Side-chain requirements of a minibinder against a DUF7674 domain

An exposed helix poses a mixed chemical problem for a binder, because its nonpolar side chains lie among hydroxyls, amides and backbone groups that water already satisfies. Covering the former is favorable, whereas burying the latter without new hydrogen-bond partners is costly. The site studied here, around the C-terminal helix and tail of a DUF7674 domain-containing protein from Chitinophagaceae, presented such a mixture.

The target sequence was: MECIWQYSCIIKTTIMNQYEIPAMIEDKIPGICPEIKKISAFGDAVQIMNVLAGYSKKMLSLHNLPKVIQCMRLVGTIYGKGNRFVKSAIENVFVFSFSSWQAKCNDREWKVIQTKIPVTLYSVYVQQMSTSGL

The starting minibinder, 64 residues long, was: MSKKEKLEERKKVARVQLKELDAVLQRTIKDYKENGGAMPEEEYKMTLISLMGIRQRLVNIIRQ

All structures and outcomes described here came from prediction, with no affinity measured. Each candidate was made from the best design so far, called the template.

The starting binder met the target with two helices. The first lay against target residues from Val126 to the terminal Leu134, while the second reached from Gln114 across Tyr122, Val126 and Met129 to the same tail.

With tyrosine in place of the binder's Leu25, the modelled complex seemed far more loosely bound. The leucine, on the first helix, had rested against target Val126 and Ser130, and the candidate could not be placed reliably on the target. A larger ring bearing a hydroxyl probably did not fit the space that leucine occupied.

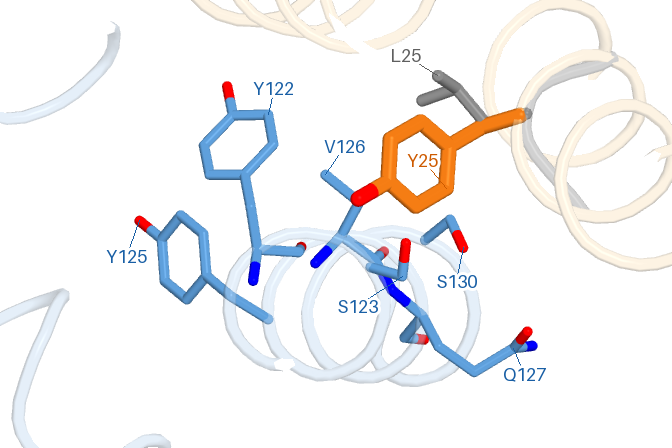
Tyrosine (orange) in place of Leu25 (gray), overlaid on the template's pose, with target residues including Val126 and Ser130 in blue. These views use one predicted model apiece and draw its polar contacts as dashes; the discussion ignores those that don't recur across predictions.

Given glutamate in place of the binder's Asp22, the model expected greatly diminished binding. Both side chains reached from the first helix to target Ser130, so the contacts did not explain the loss. Since the charge was conserved, the additional methylene may have put the carboxylate in a less favorable position.

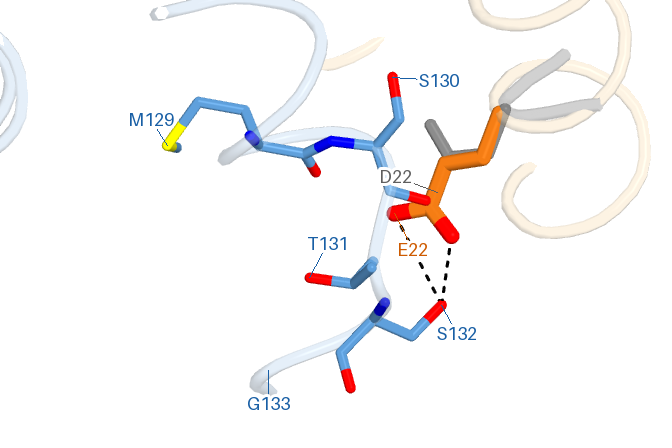
Glutamate in place of Asp22, beside target residues Met129 to Gly133.

Predicted binding after arginine was put in place of the binder's Leu48 was much weaker. This second-helix leucine had covered target Tyr122 and Val126, and no dependable arrangement emerged for the candidate. The likely difficulty was burying a long, charged side chain against a largely nonpolar patch.

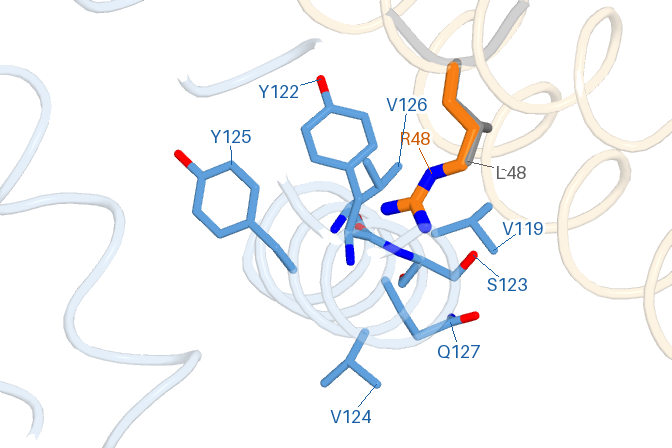
Arginine in place of Leu48, overlaid on the template's pose near target Tyr122 and Val126.

What asparagine in place of the binder's Arg55 did to computed binding was weaken it severely. From the second helix, arginine had lain against target Met129 and hydrogen-bonded to the backbone of Met129 and Gly133. The candidate's position on the target was uncertain. Asparagine can donate hydrogen bonds too, but was presumably too short to make these.

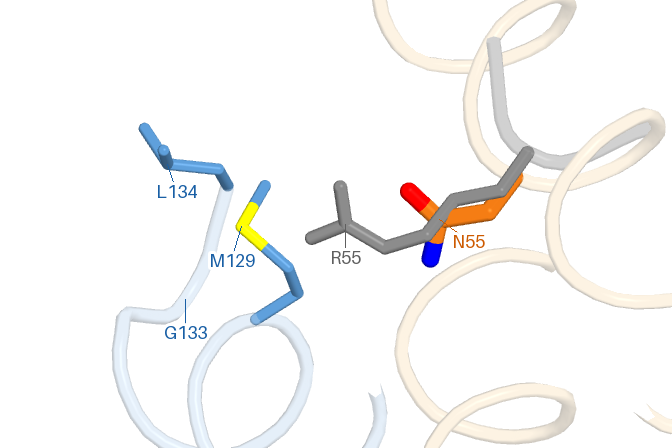
Asparagine in place of Arg55, with target Met129, Gly133 and Leu134.

Tyrosine in place of the same Arg55 was predicted to make the binder hold the target far worse. Again no trustworthy binding mode appeared. That a large aromatic residue fared as poorly as a short amide suggested a need for arginine's combination of reach, positive charge and hydrogen-bond donors.

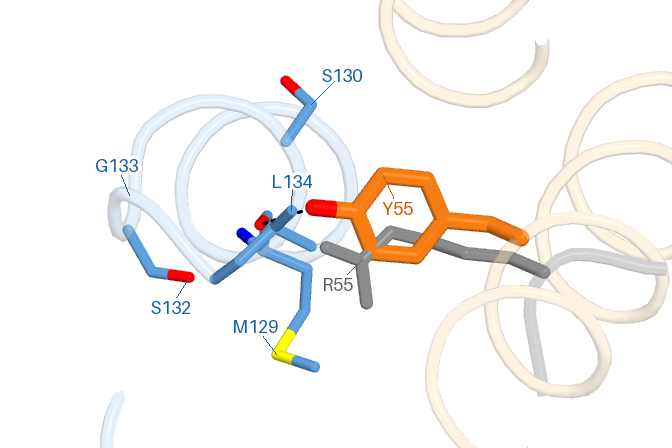
Tyrosine in place of Arg55, near target Met129, Ser130 and Gly133.

Binding was evaluated for glutamate in place of the binder's Lys6, which helped in the prediction. Neither residue at this first-helix position made a persistent contact with the target, so the interface offered no direct explanation. An acidic residue near the start of a helix can favor the helix dipole, and the change in overall charge might also have mattered. This candidate became the template.

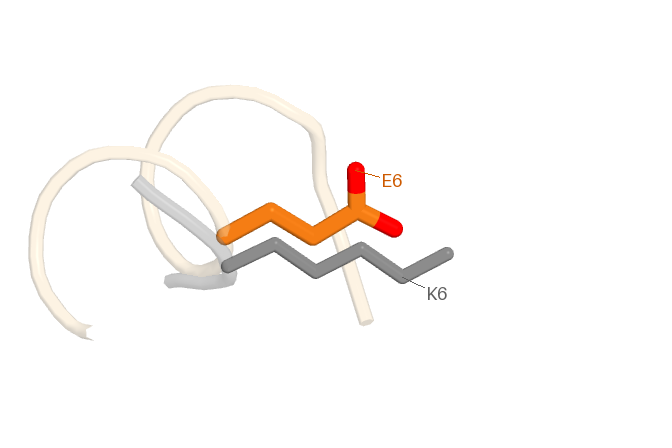
Glutamate in place of Lys6, with no target residue near enough to be drawn.

With threonine in place of the binder's Asp22, the predicted complex seemed much more loosely bound. Threonine still touched target Ser130, but binder Gln26 no longer packed against that serine, and binder Arg55 lost its hydrogen bond to the target's Gly133 backbone. Whether those losses caused the decline was unclear. Threonine branches close to the backbone, a shape that may have suited this helical position poorly.

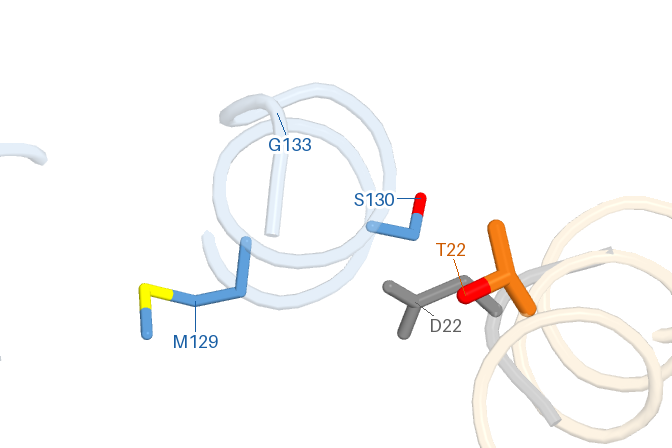
Threonine in place of Asp22, with target Met129, Ser130 and Gly133.

Given phenylalanine in place of the binder's Gln26, the model expected sharply reduced binding. The glutamine, on the first helix, had leaned on target Ser130 and hydrogen-bonded to its backbone, whereas phenylalanine kept no consistent contact. The mutation apparently gave up a polar interaction without finding a nonpolar surface in return.

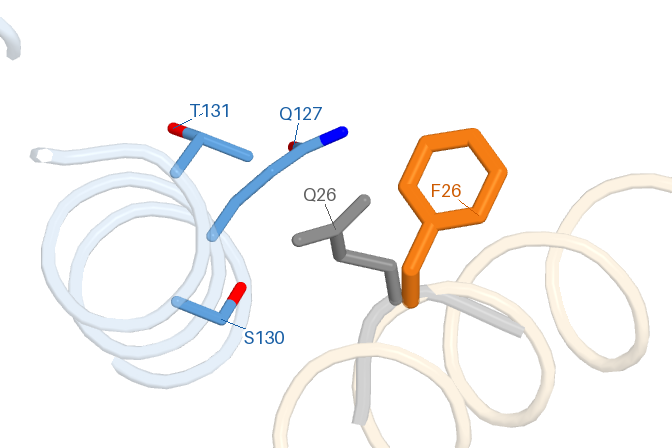
Phenylalanine in place of Gln26, with target Gln127, Ser130 and Thr131.

Computed binding with alanine in place of the binder's Met52 was far weaker. Methionine had extended from the second helix over target Val126 and Met129, while alanine only grazed Tyr122 and Met129. Binder Leu48 gained a contact with target Ser123, but this seemingly could not offset the hollow left in the hydrophobic center of the interface.

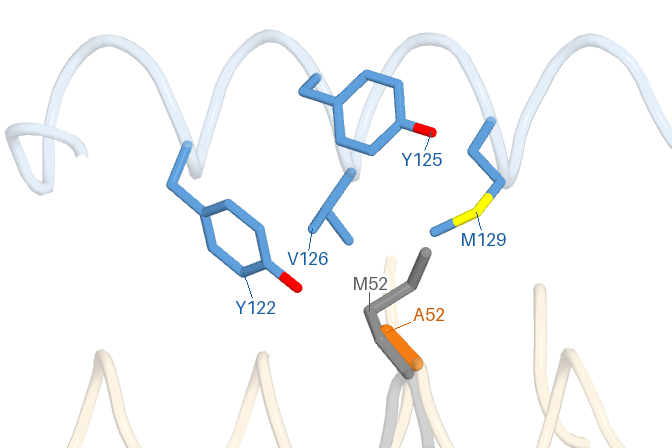
Alanine in place of Met52, with target Tyr122, Tyr125, Val126 and Met129.

What proline in place of Ile29 and phenylalanine in place of Tyr44 did to the binder's predicted affinity was lower it greatly. Ile29 had contacted target Val126 and Gln127, while Tyr44 had rested on target Val119 and hydrogen-bonded to Ser123. The candidate had no reliable placement. Proline could have distorted the first helix, and phenylalanine lacked the bonding hydroxyl, but their effects could not be separated.

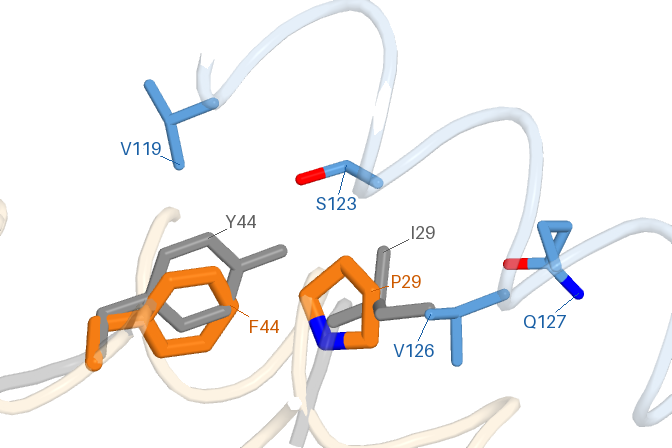
Proline in place of Ile29 and phenylalanine in place of Tyr44, overlaid on the template's pose by target Val119, Ser123, Val126 and Gln127.

Asparagine in place of Asp22, together with glutamate in place of Gln56, left the binder expected to hold the target about as well as before. Asparagine kept the contact with target Ser130, and Glu56 on the second helix hydrogen-bonded to target Gln102, which glutamine had only brushed. The contacts lost with threonine at position 22 were lost here too, so they were unlikely to explain that earlier decline alone. Asparagine may have been tolerated for its resemblance to aspartate, or Glu56 may have offset a cost. Neither mutation was retained.

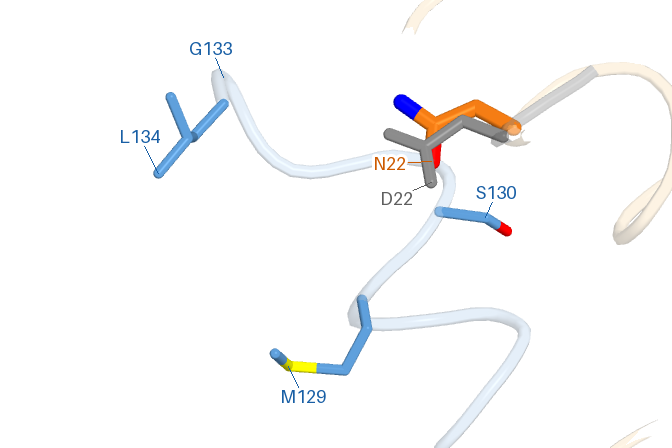
Asparagine in place of Asp22, with target Met129, Ser130, Gly133 and Leu134.

Binding was modelled for isoleucine in place of the binder's Arg63, which neither helped nor hurt appreciably. Both residues, at the end of the second helix, made only glancing contact with target Leu134. The position appeared too peripheral for this change to matter, and the template kept arginine.

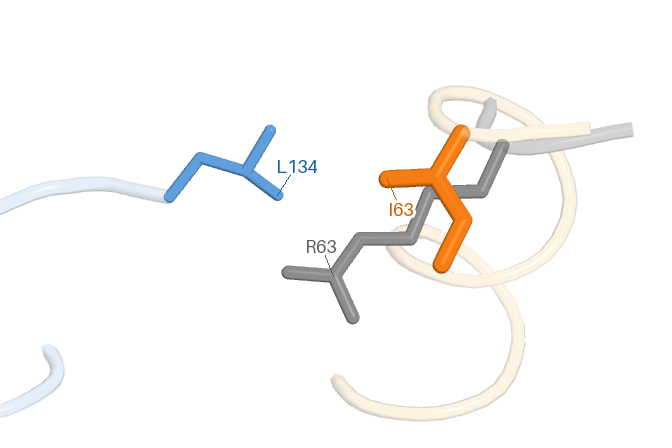
Isoleucine in place of Arg63, beside target Leu134.

With leucine in place of the binder's Ile49, the computed complex seemed about as tightly bound. Leucine preserved this second-helix position's contacts with target Gln114 and Tyr122 and added Thr115, while binder Lys45 shifted its packing from target Thr115 to Tyr122. The two isomers apparently covered the patch comparably, and the template was unchanged.

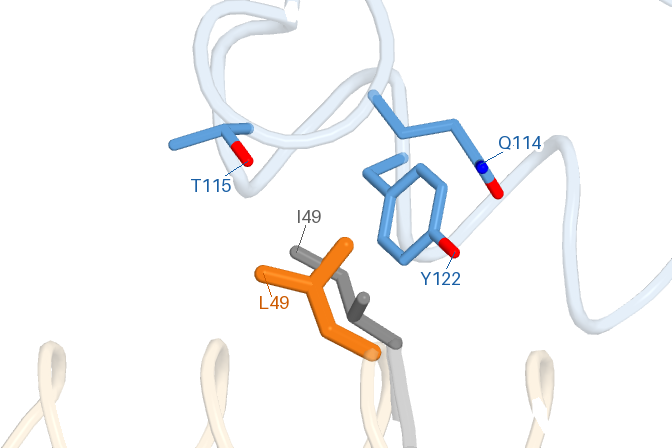
Leucine in place of Ile49, with target Gln114, Thr115 and Tyr122.

Given aspartate in place of the binder's Glu41, the model expected essentially unaltered binding. The shorter acid, near the start of the second helix, still met target Val119, and binder Tyr44 gained packing against target Ser123. Side-chain length seemed to matter little at this edge, and the mutation was not carried forward.

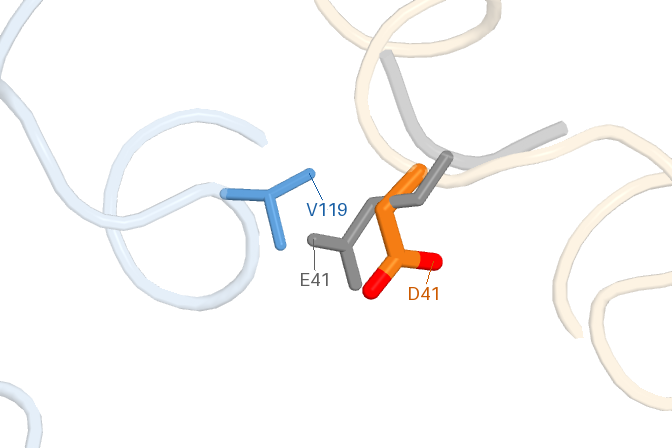
Aspartate in place of Glu41, beside target Val119.

Predicted binding after the binder received arginine in place of Gln26 and tryptophan in place of Ile62 was stronger. Arginine preserved the hydrogen bond to the target's Ser130 backbone and moved its packing to Thr131. Tryptophan, late in the second helix, lay against target Leu134 as isoleucine had. Meanwhile binder Arg55 lost its bond to target Gly133, and binder Val59 lost contact with target Leu134. The broad indole may have covered the terminal leucine better, or arginine may have suited the carbonyls at the end of the target helix, but neither mutation was tested alone. Both entered the template.

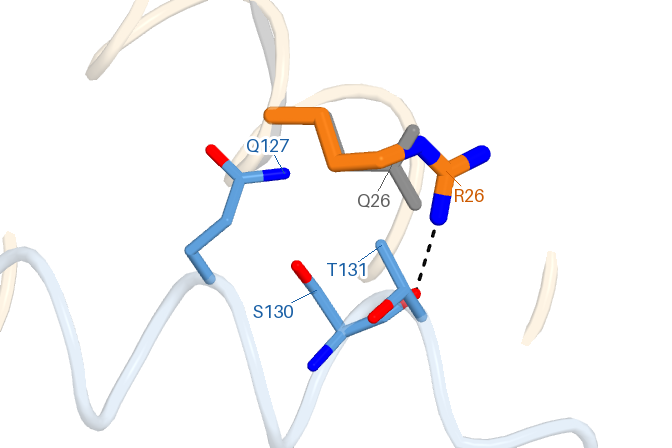
Arginine in place of Gln26, with target Gln127, Ser130 and Thr131.

What histidine in place of the binder's Lys45 did to modelled binding was strengthen it. Lysine had hydrogen-bonded from the second helix to the backbone of target Thr115 and Ile117. Histidine bonded instead to the Gln114 backbone, stayed against Thr115 and Val119, and added contact with Tyr122. Its ring plausibly offered aromatic packing while still satisfying a backbone group. The mutation was added to the template.

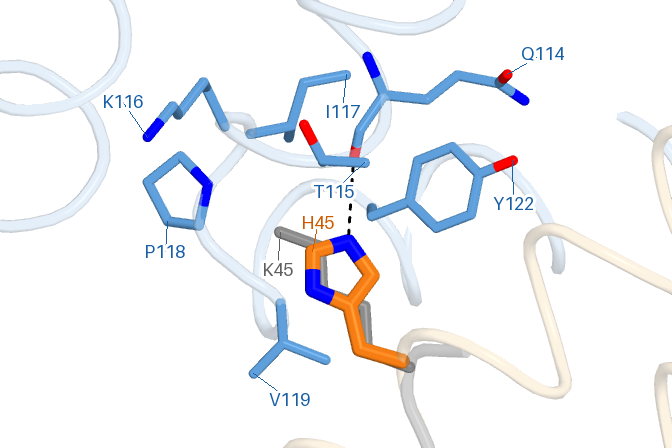
Histidine in place of Lys45, with target residues Gln114 to Val119 and Tyr122.

Isoleucine in place of Leu48, combined with tyrosine in place of Ile49, was predicted to make the binder hold the target much worse. The original residues had both touched target Tyr122, with Leu48 also reaching Val126 and Ile49 reaching Gln114 and Thr115. No convincing arrangement was found for the candidate. Altered branching at position 48, added bulk at 49, or both could have spoiled the fit.

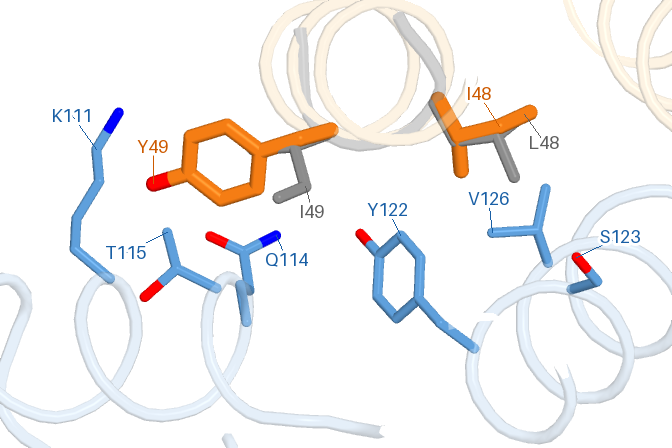
Isoleucine in place of Leu48 and tyrosine in place of Ile49, overlaid on the template's pose near target Gln114, Thr115, Tyr122 and Val126.

Binding was evaluated on the current template for glutamate in place of the binder's Asp22, which hurt greatly in the prediction. Contact with target Ser130 persisted, although binder Arg26 no longer lay against target Thr131. The same result in two backgrounds supported the inference that this position was sensitive to side-chain length.

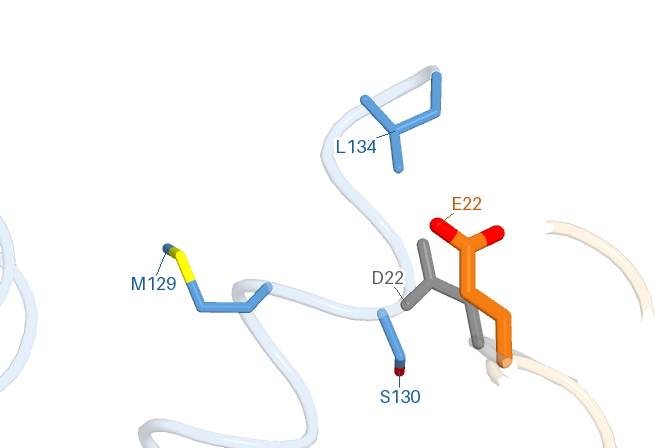
Glutamate in place of Asp22, with target Met129, Ser130 and Leu134.

With glutamate in place of the binder's Arg26, the modelled complex seemed far more loosely bound. Glutamate touched target Ser130 and Thr131 but lacked the hydrogen bond to the Ser130 backbone. Glutamine and arginine can donate to a carbonyl, whereas phenylalanine and ionized glutamate cannot, so a need for a donor would account for all four residues. Negative charge near the end of the target helix may have added to the cost.

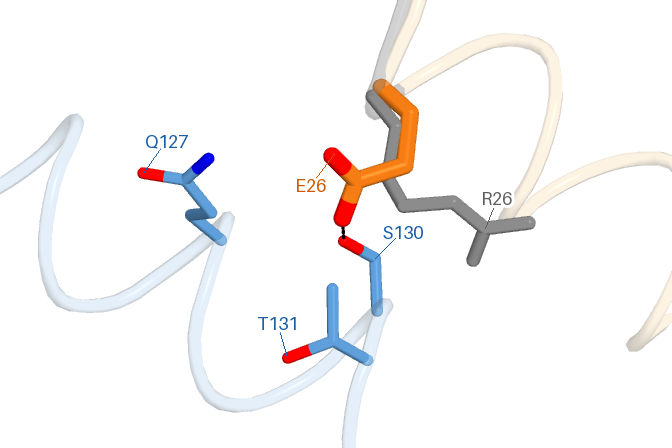
Glutamate in place of Arg26, with target Gln127, Ser130 and Thr131.

The best design overall carried glutamate in place of Lys6, arginine in place of Gln26, histidine in place of Lys45 and tryptophan in place of Ile62. It was predicted to bind far better than the starting design. Its interface was modelled with confidence and also included a hydrogen bond from binder Arg15 to the backbone of target Leu134.

Its sequence was: MSKKEELEERKKVARVQLKELDAVLRRTIKDYKENGGAMPEEEYHMTLISLMGIRQRLVNIWRQ

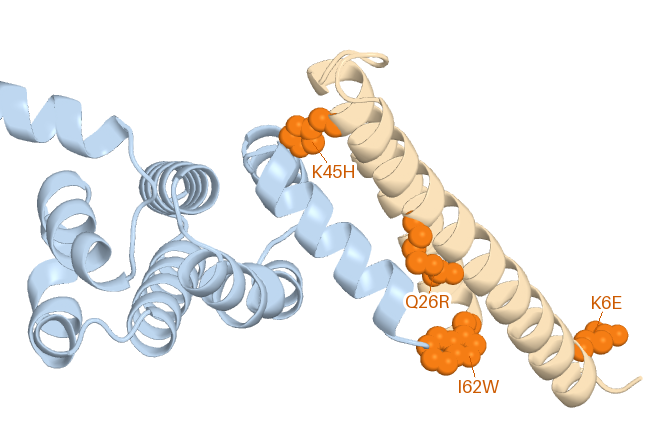
The whole final complex, with the target in pale blue, the binder in pale orange and the side chains that differ from the start as orange spheres.

Taken together, the predictions favored a closely fitted nonpolar center, with binder Leu25, Leu48 and Met52 surrounding target Val126 and extending to Tyr122 and Met129. Binder Ile29, Tyr44 and Ile49 flanked this center, and leucine served about equally at 49. The changes to avoid were aromatic bulk at 25, a long charged residue at 48 and truncation at 52. Proline at 29 with phenylalanine at 44, and isoleucine at 48 with tyrosine at 49, were disfavored as pairs.

Around that center, the predictions favored side chains able to donate hydrogen bonds to the target backbone: histidine at binder position 45 for Gln114, arginine at 55 for Met129, and arginine or glutamine at 26 for Ser130. Binder position 22 preferred aspartate to glutamate or threonine, with asparagine tolerated in the one pairing tried. Target Leu134 was covered by binder Leu18 and Trp62, the latter favored jointly with Arg26. Binder positions 41 and 63 accepted the changes tried, and away from the interface the predictions favored glutamate over lysine at position 6.